Q: A porin's strands set charged and polar side chains right beside greasy ones. How can a binder cover such a surface without burying polar groups unpartnered? Take an Enterobacteriaceae porin and a nanobody, each numbered sequentially, with no antibody numbering scheme.

Target: KSSIYSTKPNKTQNFEAVLQYQFDFGLRPSIGYSYSKALDVAGYKDSDRLNYIEIGTWYYFNKNMNVYTAYQINLLDKSDYVLAHGLNTDDQLAVGIVYQF

Starting binder: EVQLVESGGGLVQPGGSLRLSCAASGFTFYNYNMSWVRQAPGKGLEWIGRISSIGLPLYNPSLKSLVTISRDNSKNTLYLQMNSLRAEDTATYYCAKGKGPFFLLPDYYNVDYWGQGTTVTVSS

A model of the two together, with the target as the first chain:
């Protein structure tokens, strides 16, 4: 994937929201939304640059160990701006294990 | 290759202010969440906060009123503004890059590159 670095936006409109809850038994479900629109970009009309929902959860076995997963639902349309800048429009998955000493 | 170079550390008097910078290269900076972490002499790492790829910060609650994290995606630079500095703020301050675009994941769990650090000493 390539990116174009010479045509950056002069400003952006952004929104981010997160909701999480920690259950006593160790589960922490989470949901978030991230949105960004690029404004005043030479050669392009105002165009979305981030638009995704993220769903994730952690499970804590104890204070030192947890596992997690997160899935990003990508809602970004393939506009001319998105394609020219090589921005990601695919869903993504993360899975991991954490040890804290 | 990914590089994170912190600067702006030094000696500052109690009650003073300081702005640290982190110059980033080797990756598409505006796609990644970034964090500041510090380590006082003889202490463990303390997470200061993270800033999302779109510039929305999340802070350690115990430090929220004392610090401001910002970024300039046009300059590939991350900033930490610290005010009303106290002796306990003496530490090495590290810039950290997250592994990917996920913003729900805690930055300290999901860091793949760290800078060399810049040392701040708060002393008369």
């Amino acid at each position: 994937k390539s990116s174009i670095y010479s045509t950056k936006p002069n400003k952006t409109q952004n929104f981010e929201a997160v909701l999480q809850y920690q259950f006593d038994f160790g589960l922490r479900p989470s949901i978030g939304y991230s949105y960004s629109k690029a404004l005043d970009v030479a050669g392009y009309k105002d165009s979305d640059r981030l638009n995704y929902i993220e769903i994730g959860t952690w499970y804590y076995f104890n204070k030192n160990m947890n596992v997690y997963t997160a899935y990003q639902i990508n809602l970004l349309d393939k506009s001319d701006y998105v394609l020219a800048h090589g921005l990601n429009t695919d869903d993504q998955l993360a899975v991991g294990i954490v040890y804290q000493f | 290759e990914v590089q994170l170079v912190e600067s702006g550390g030094g000696l500052v008097q109690p009650g003073g202010s300081l702005r640290l910078s982190c110059a980033a290269s080797g990756f598409t900076f505006y796609n990644y969440n970034m964090s500041w972490v510090r380590q006082a002499p003889g202490k463990g790492l303390e997470w200061i906060g993270r800033i999302s790829s779109i510039g929305l910060p999340l802070y350690n609650p115990s430090l929220k009123s004392l610090v401001t994290i910002s970024r300039d995606n046009s300059k590939n630079t991350l900033y930490l503004q610290m005010n009303s500095l106290r002796a306990e703020d003496t530490a090495t301050y590290y810039c950290a890059k997250g592994k990917g675009p996920f913003f729900l994941l805690p930055d300290y769990y999901n860091v793949d590159y760290w800078g060399q650090g810049t040392t701040v000493t708060v002393s008369s």

A: The structures are modelled and the effects on binding are predicted from them, so nothing is measured. Each mutant is compared with its parent, the best design so far. Changes are always in the binder, and their contact partners are in the target.

Q: The starting binder has no reliable pose, so no contacts can be assigned. What happens to predicted affinity when T28M in CDR1, I54D and L56K in CDR2, and F102Y in CDR3 are introduced?

A: Predicted affinity falls. The mutant also lacks a reliable pose, so contacts cannot say why.

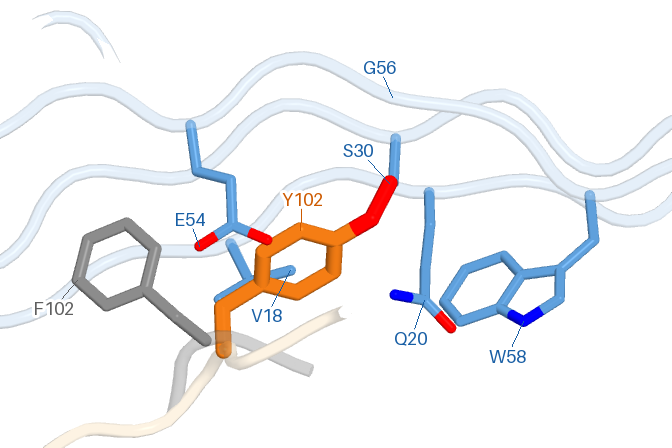
F102Y near target E54 and W58, with the old binder laid onto the new pose (old side chain gray, new orange, target residues blue). Each close-up shows one of several predicted models, with close polar atoms joined by dashes; the text goes by what most predictions agree on, which may be fewer bonds.

Q: If the same unplaced binder carried I54L, L56Y and, in CDR3, N110Y, would its modelled binding get stronger?

A: Yes, it is predicted to, and this becomes the parent. L54 rests against target N14, S36 and L50, Y56 against E16, and Y110 against Y68. Footholds for both loops may settle the pose, though no single change can be credited.

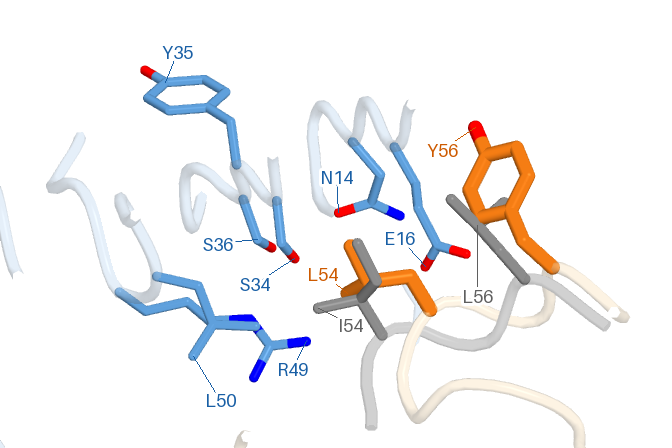
I54L and L56Y with target N14, E16, S36 and L50.

Q: Is weaker binding expected with Y56R, F103L and Y109I? Y56 touches target E16, Y109 touches V98, and F103 spans E16, V18, G32 to S34, Y52 and E54.

A: Yes, weaker binding is predicted. The pose becomes uncertain, perhaps because some of the lost aromatic surface helps seat the loops.

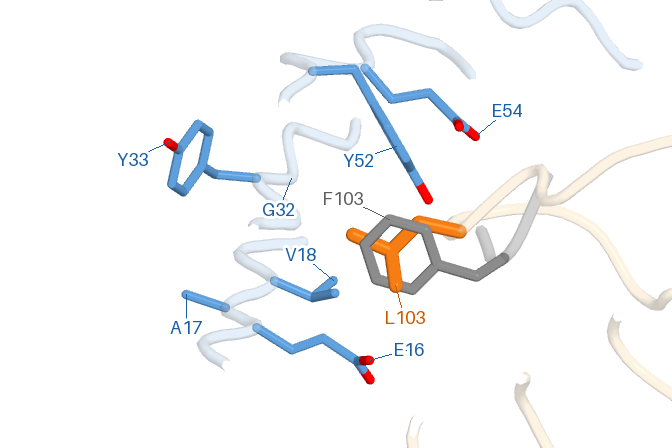
F103L with target V18, G32 and Y52.

Q: What's the effect, of Y56L, F103I and Y109G at those same sites, plus Y110N, which removes the ring lying against target Y68?

A: Neutral, by prediction, so the parent stays. L56 still touches target E16, and I103 covers a smaller patch while keeping a backbone hydrogen bond to E54. G109 and N110 make no lasting contact, suggesting those tyrosines are dispensable in this combination.

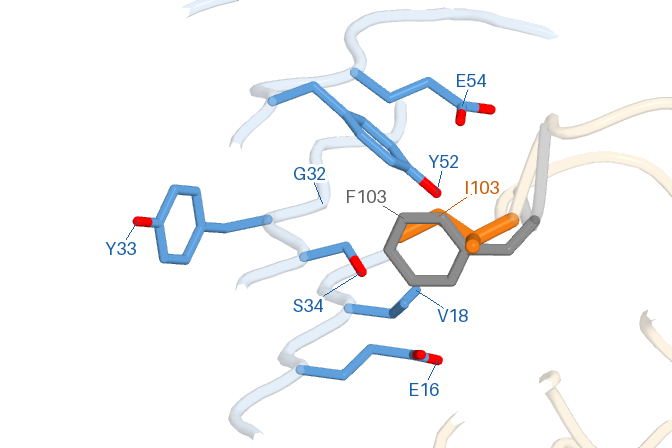
F103I with target E16, G32, Y52 and E54.

Q: What happens to computed affinity with L54K and L105Y? L54 sits against target N14, S36 and L50, and L105, in CDR3, against W58, Y68 and A70.

A: Predicted affinity falls sharply, and no dependable pose remains. A charge beside target L50 may be costly, or tyrosine may crowd the aromatic patch.

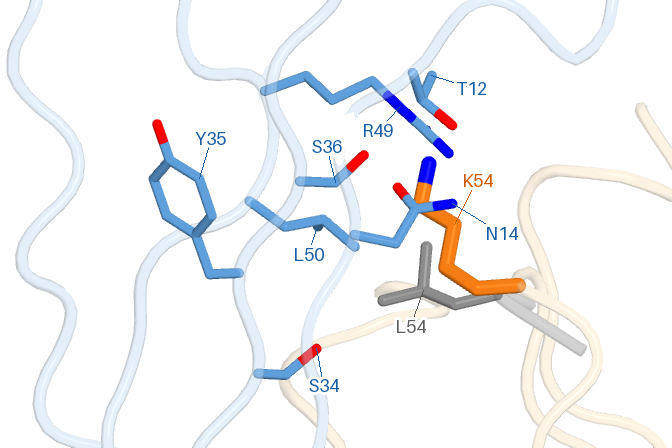
L54K near target N14, S36 and L50, with the mutant laid onto the parent's pose.

Q: If the binder carried R50T, Y56V and L104V, would predicted binding strengthen? R50, in CDR2, forms a salt bridge with target E16, which Y56 also touches. L104, in CDR3, contacts V18, S30, I31 and E54 on the target.

A: No, it is expected to weaken greatly. The pose is unresolved, but removing the countercharge to target E16 is a plausible cause, as is shortening the other side chains.

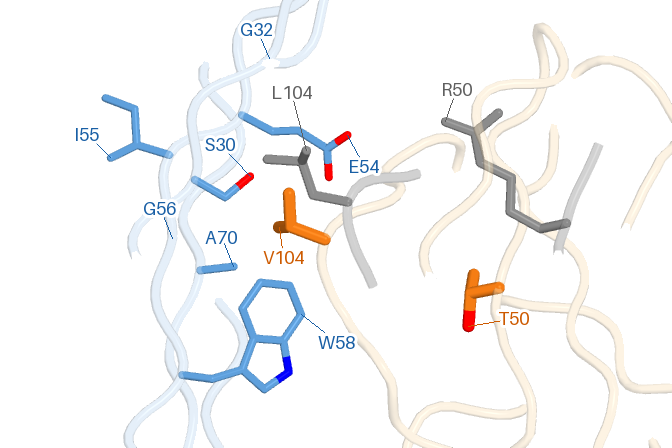
L104V and R50T, with target S30, E54 and W58.

Q: Would a mutant with S53T, L54F and Y109F be expected to bind less well than the parent? S53 grazes target L50, beside L54's patch, and Y109 leans on V98.

A: Yes, much weaker binding is predicted, with no clear placement. Extra bulk at neighbouring CDR2 positions may fit badly around target L50.

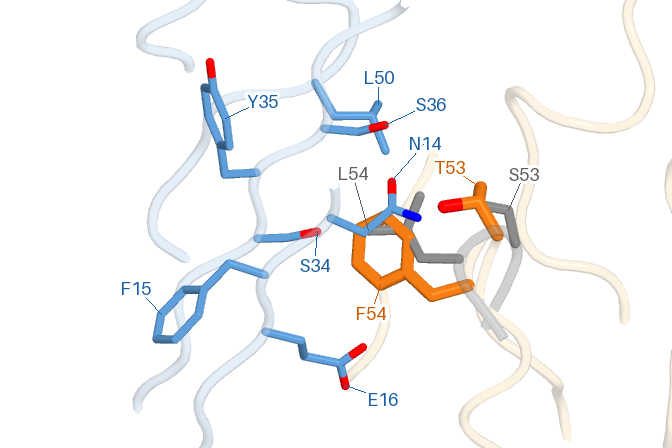
L54F and S53T with target N14, S36 and L50.

Q: What's the effect of Y56R and L104H, replacing the ring on target E16 and the leucine over target V18 and I31?

A: Negative, and strongly so in the prediction. No trustworthy pose emerges. Histidine may be too polar for the leucine's site, and arginine is no guarantee of pairing with target E16.

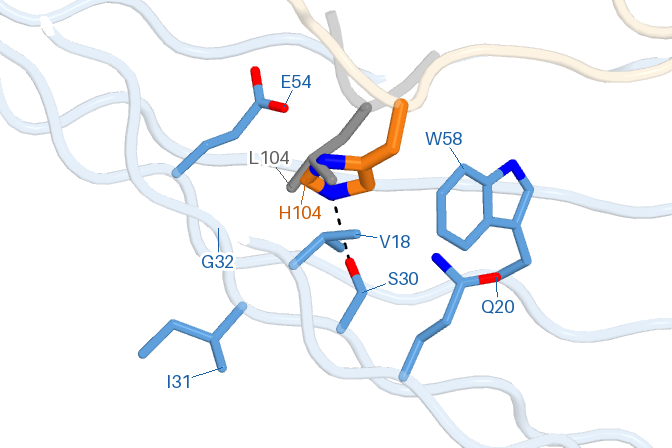
L104H with target V18, I31 and E54.

Q: What happens to modelled affinity when S52H and F103I are introduced? S52, in CDR2, hydrogen-bonds to target E16, and F103 covers the strands between E16 and E54.

A: Predicted affinity rises, giving a new parent. H52 touches target L50 and hydrogen-bonds to Y52, while I103 keeps the phenylalanine's contacts. The pose shifts: L54 trades target N14 for R49, with which it forms a backbone hydrogen bond, Y56 gains a hydrogen bond to E16, and L104 leaves I31. The added polar pairing may explain the gain.

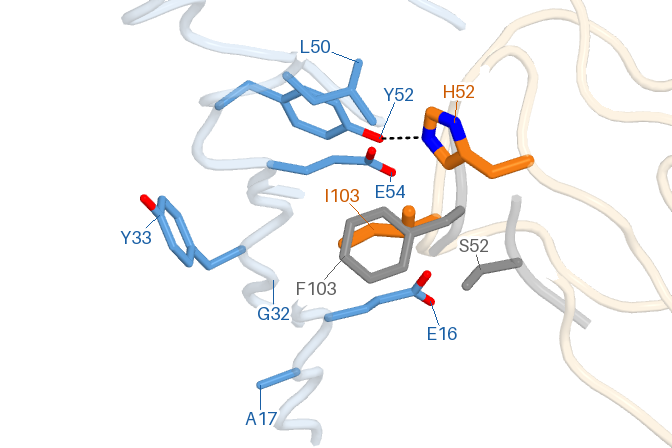
F103I and S52H with target E16, L50, Y52 and E54.

Q: If this parent carried H52I, I103L and L105I, would its computed binding get stronger? H52 and I103 make the contacts just described, and L105 lies against target W58 and Y68.

A: No, a large weakening is predicted instead, and the pose is in doubt. Isoleucine cannot supply histidine's hydrogen bond, and moving the branch points in CDR3 may spoil its fit.

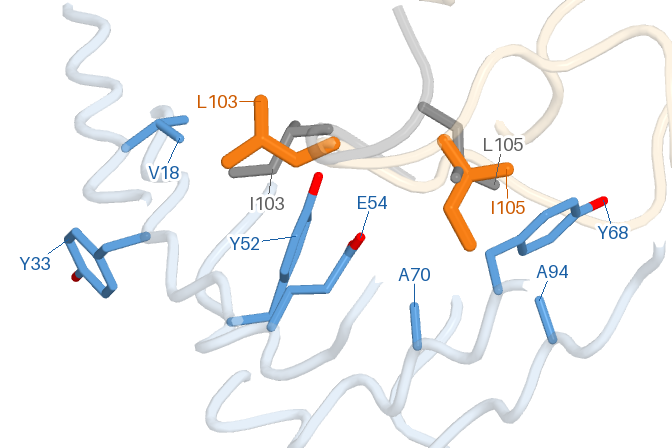
I103L and L105I with target V18, Y52, E54 and Y68.

Q: Is weaker binding expected with F102W and L105A? F102 lies across target E54, A70, Q72 and Q92 to A94, and L105 meets W58 and Y68.

A: Yes, far weaker binding is predicted. With no credible pose, there are no contacts to explain it.

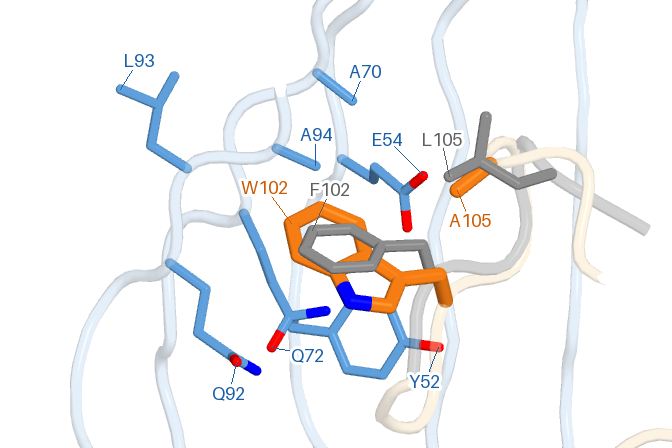
F102W and L105A, with target A70, Q72 and A94.

Q: What's the effect of Y56K, P101E and L105F? Y56 now touches target N14 and L50 and hydrogen-bonds to E16 and S34. P101, in CDR3, touches Q92 and has backbone bonds to Y52 and Q72. L105 still meets W58 and Y68.

A: Negative, as computed. F105 additionally reaches target A70 and A94, but K56 only skims E16, E101 retains just the Y52 bond, and R50 loses its salt bridge. Those losses probably outweigh the extra packing.

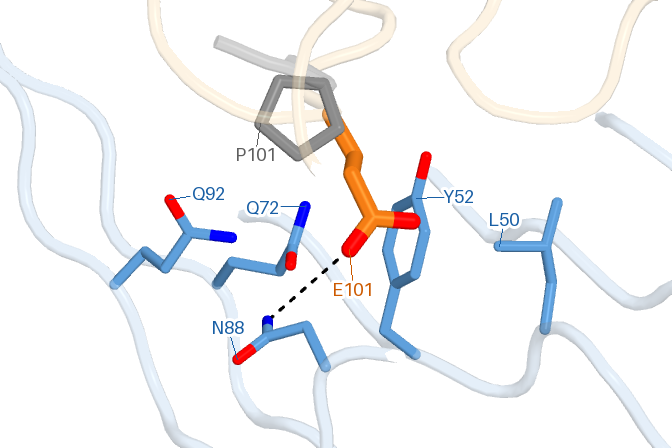
P101E with target Y52, Q72 and Q92.

Q: What happens to predicted affinity with H52S, F102W, P106Q and Y109G? H52 contacts target L50 and Y52, F102 covers the patch around A70, P106 has no lasting partner, and Y109 now touches Q100.

A: Modelled affinity rises, and all these changes carry forward. In a shifted pose, S52 regains its bond to target E16 and W102 adds contact with Y71. Q106 hydrogen-bonds to Q20 and R28, and G109's backbone to Y68. CDR1 comes into contact, L54 returns from target R49 to N14, and Y56 leaves N14. A broader ring and new polar partners may both help, and tryptophan is evidently acceptable in this setting.

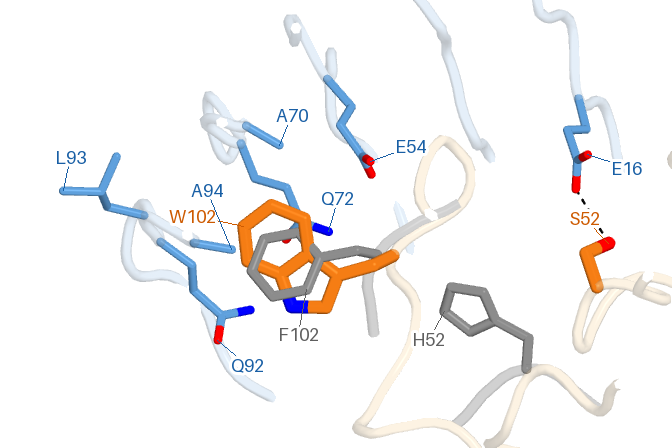
F102W and H52S with target E16, A70, Q72 and Q92.

Q: If the binder carried Y30S, N31D and L105A, would modelled binding strengthen? In CDR1, Y30 rests on target K8 and P9, and N31 hydrogen-bonds to R49. L105 remains against W58 and Y68.

A: Yes, stronger binding is predicted, making this the parent. Yet binder S30, D31 and A105 only brush target K8, R49 and W58, respectively. Y56 regains target N14, L104 adds a backbone bond to R28, and I103 loses Y52. The contacts explain this poorly, though D31 may benefit from the positive charge nearby.

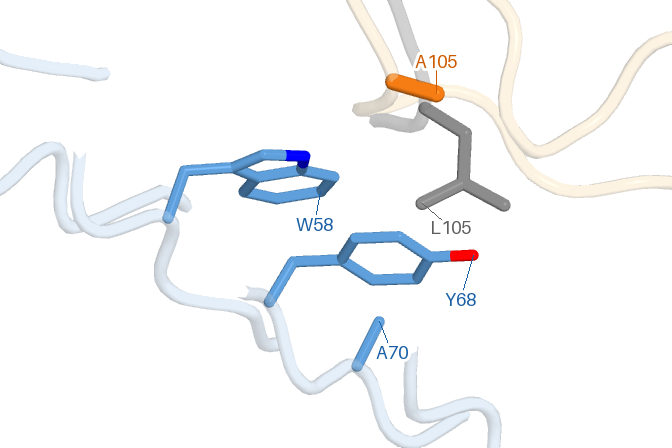
L105A with target W58, Y68 and A70.

Q: Would L58T, D107T and Y110F be expected to weaken binding? L58, in CDR2, grazes target Q20, while in CDR3, D107 hydrogen-bonds to W58 and Y110 lies on Y68.

A: Yes, a steep loss is predicted, with no settled pose. Losing aspartate as an acceptor for target W58 could matter, but so could either accompanying change.

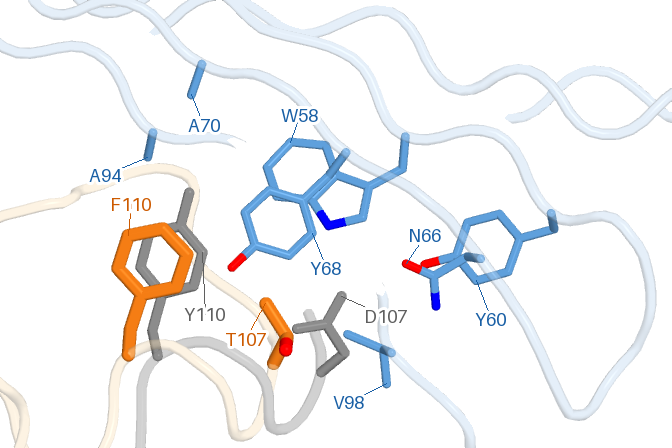
Y110F and D107T with target W58, Y60 and Y68.

Q: What's the effect of Y56A, I103T and Y108M? Y56 covers target N14 to E16 and bonds to N14's backbone, I103 touches E16, G32 and E54, and Y108 leans on Q100.

A: Negative, by a wide predicted margin. A56 keeps only target E16, and M108 scarcely reaches Q100. L54 loses target S36, W102 loses Y71, and L104 loses its bond to R28. T103 adds hydrogen bonds to S34 and Y52, which apparently cannot repay the lost packing.

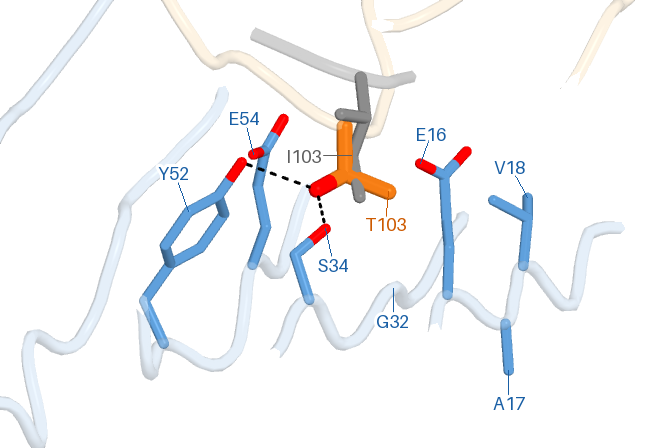
I103T with target S34, Y52 and E54.

Q: What happens to computed affinity with Y56L, W102F and Y110N? Y56 holds target N14 to E16, W102 spans E54, A70 to Q72 and Q92 to A94, and Y110 touches Y68.

A: Predicted affinity falls steeply. L56 retains only target E16, F102 misses Y71, and N110 has no stable partner. Y56L and Y110N also appear in the earlier neutral mutant, so perhaps the smaller ring at 102 matters, or this pose depends more on those tyrosines.

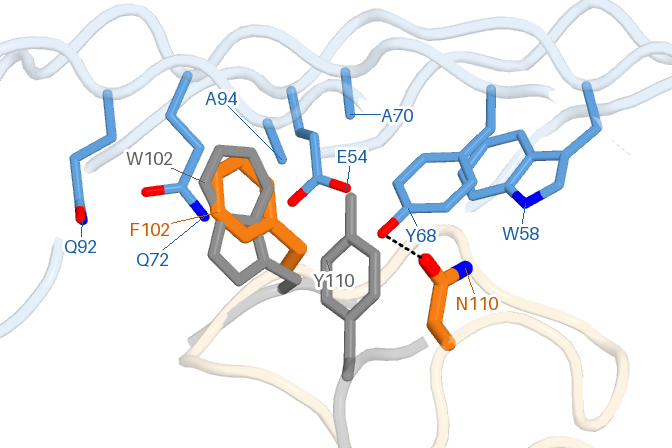
W102F and Y110N with target Y68, A70, Q72 and Q92.

Q: Which design comes out best?

A: The parent established by Y30S, N31D and L105A. It is predicted to bind far better than the start, with moderate confidence in its interface. It also carries I54L, L56Y, F102W, F103I, P106Q, Y109G and N110Y.

Final binder: EVQLVESGGGLVQPGGSLRLSCAASGFTFSDYNMSWVRQAPGKGLEWIGRISSLGYPLYNPSLKSLVTISRDNSKNTLYLQMNSLRAEDTATYYCAKGKGPWILAQDYGYVDYWGQGTTVTVSS

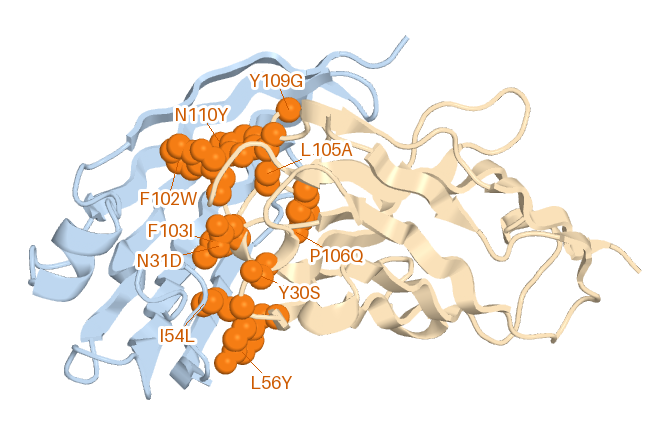
The final complex, with the target pale blue, the binder pale orange and side chains that differ from the start as orange spheres.

Q: So what does this target want from a binder?

A: The predictions favor a CDR3 that lays nonpolar side chains across the strands while its backbone satisfies polar groups. That means a broad ring at 102, isoleucine or phenylalanine at 103 and leucine at 104, with backbone bonds from P101 to target Y52 and Q72, and from 103 and 104 to target E54. Further along, Q106 meets target R28, D107 bonds to W58, and Y108 and Y110 cover Q100 and Y68. Positions 105 and 109 can be small in the right setting.

In CDR2, they favor leucine at 54 against target L50, with R50's charge, S52's hydroxyl and Y56's ring gathered around target E16.

They disfavor mutants with charge at binder positions 54 or 56, a small residue at 56, leucine at 103, or polar side chains at 103 or 104. Because changes always come in groups, these preferences are inferences, and context matters: F102W and L105A fare badly together in one parent, yet both belong to the best predicted design.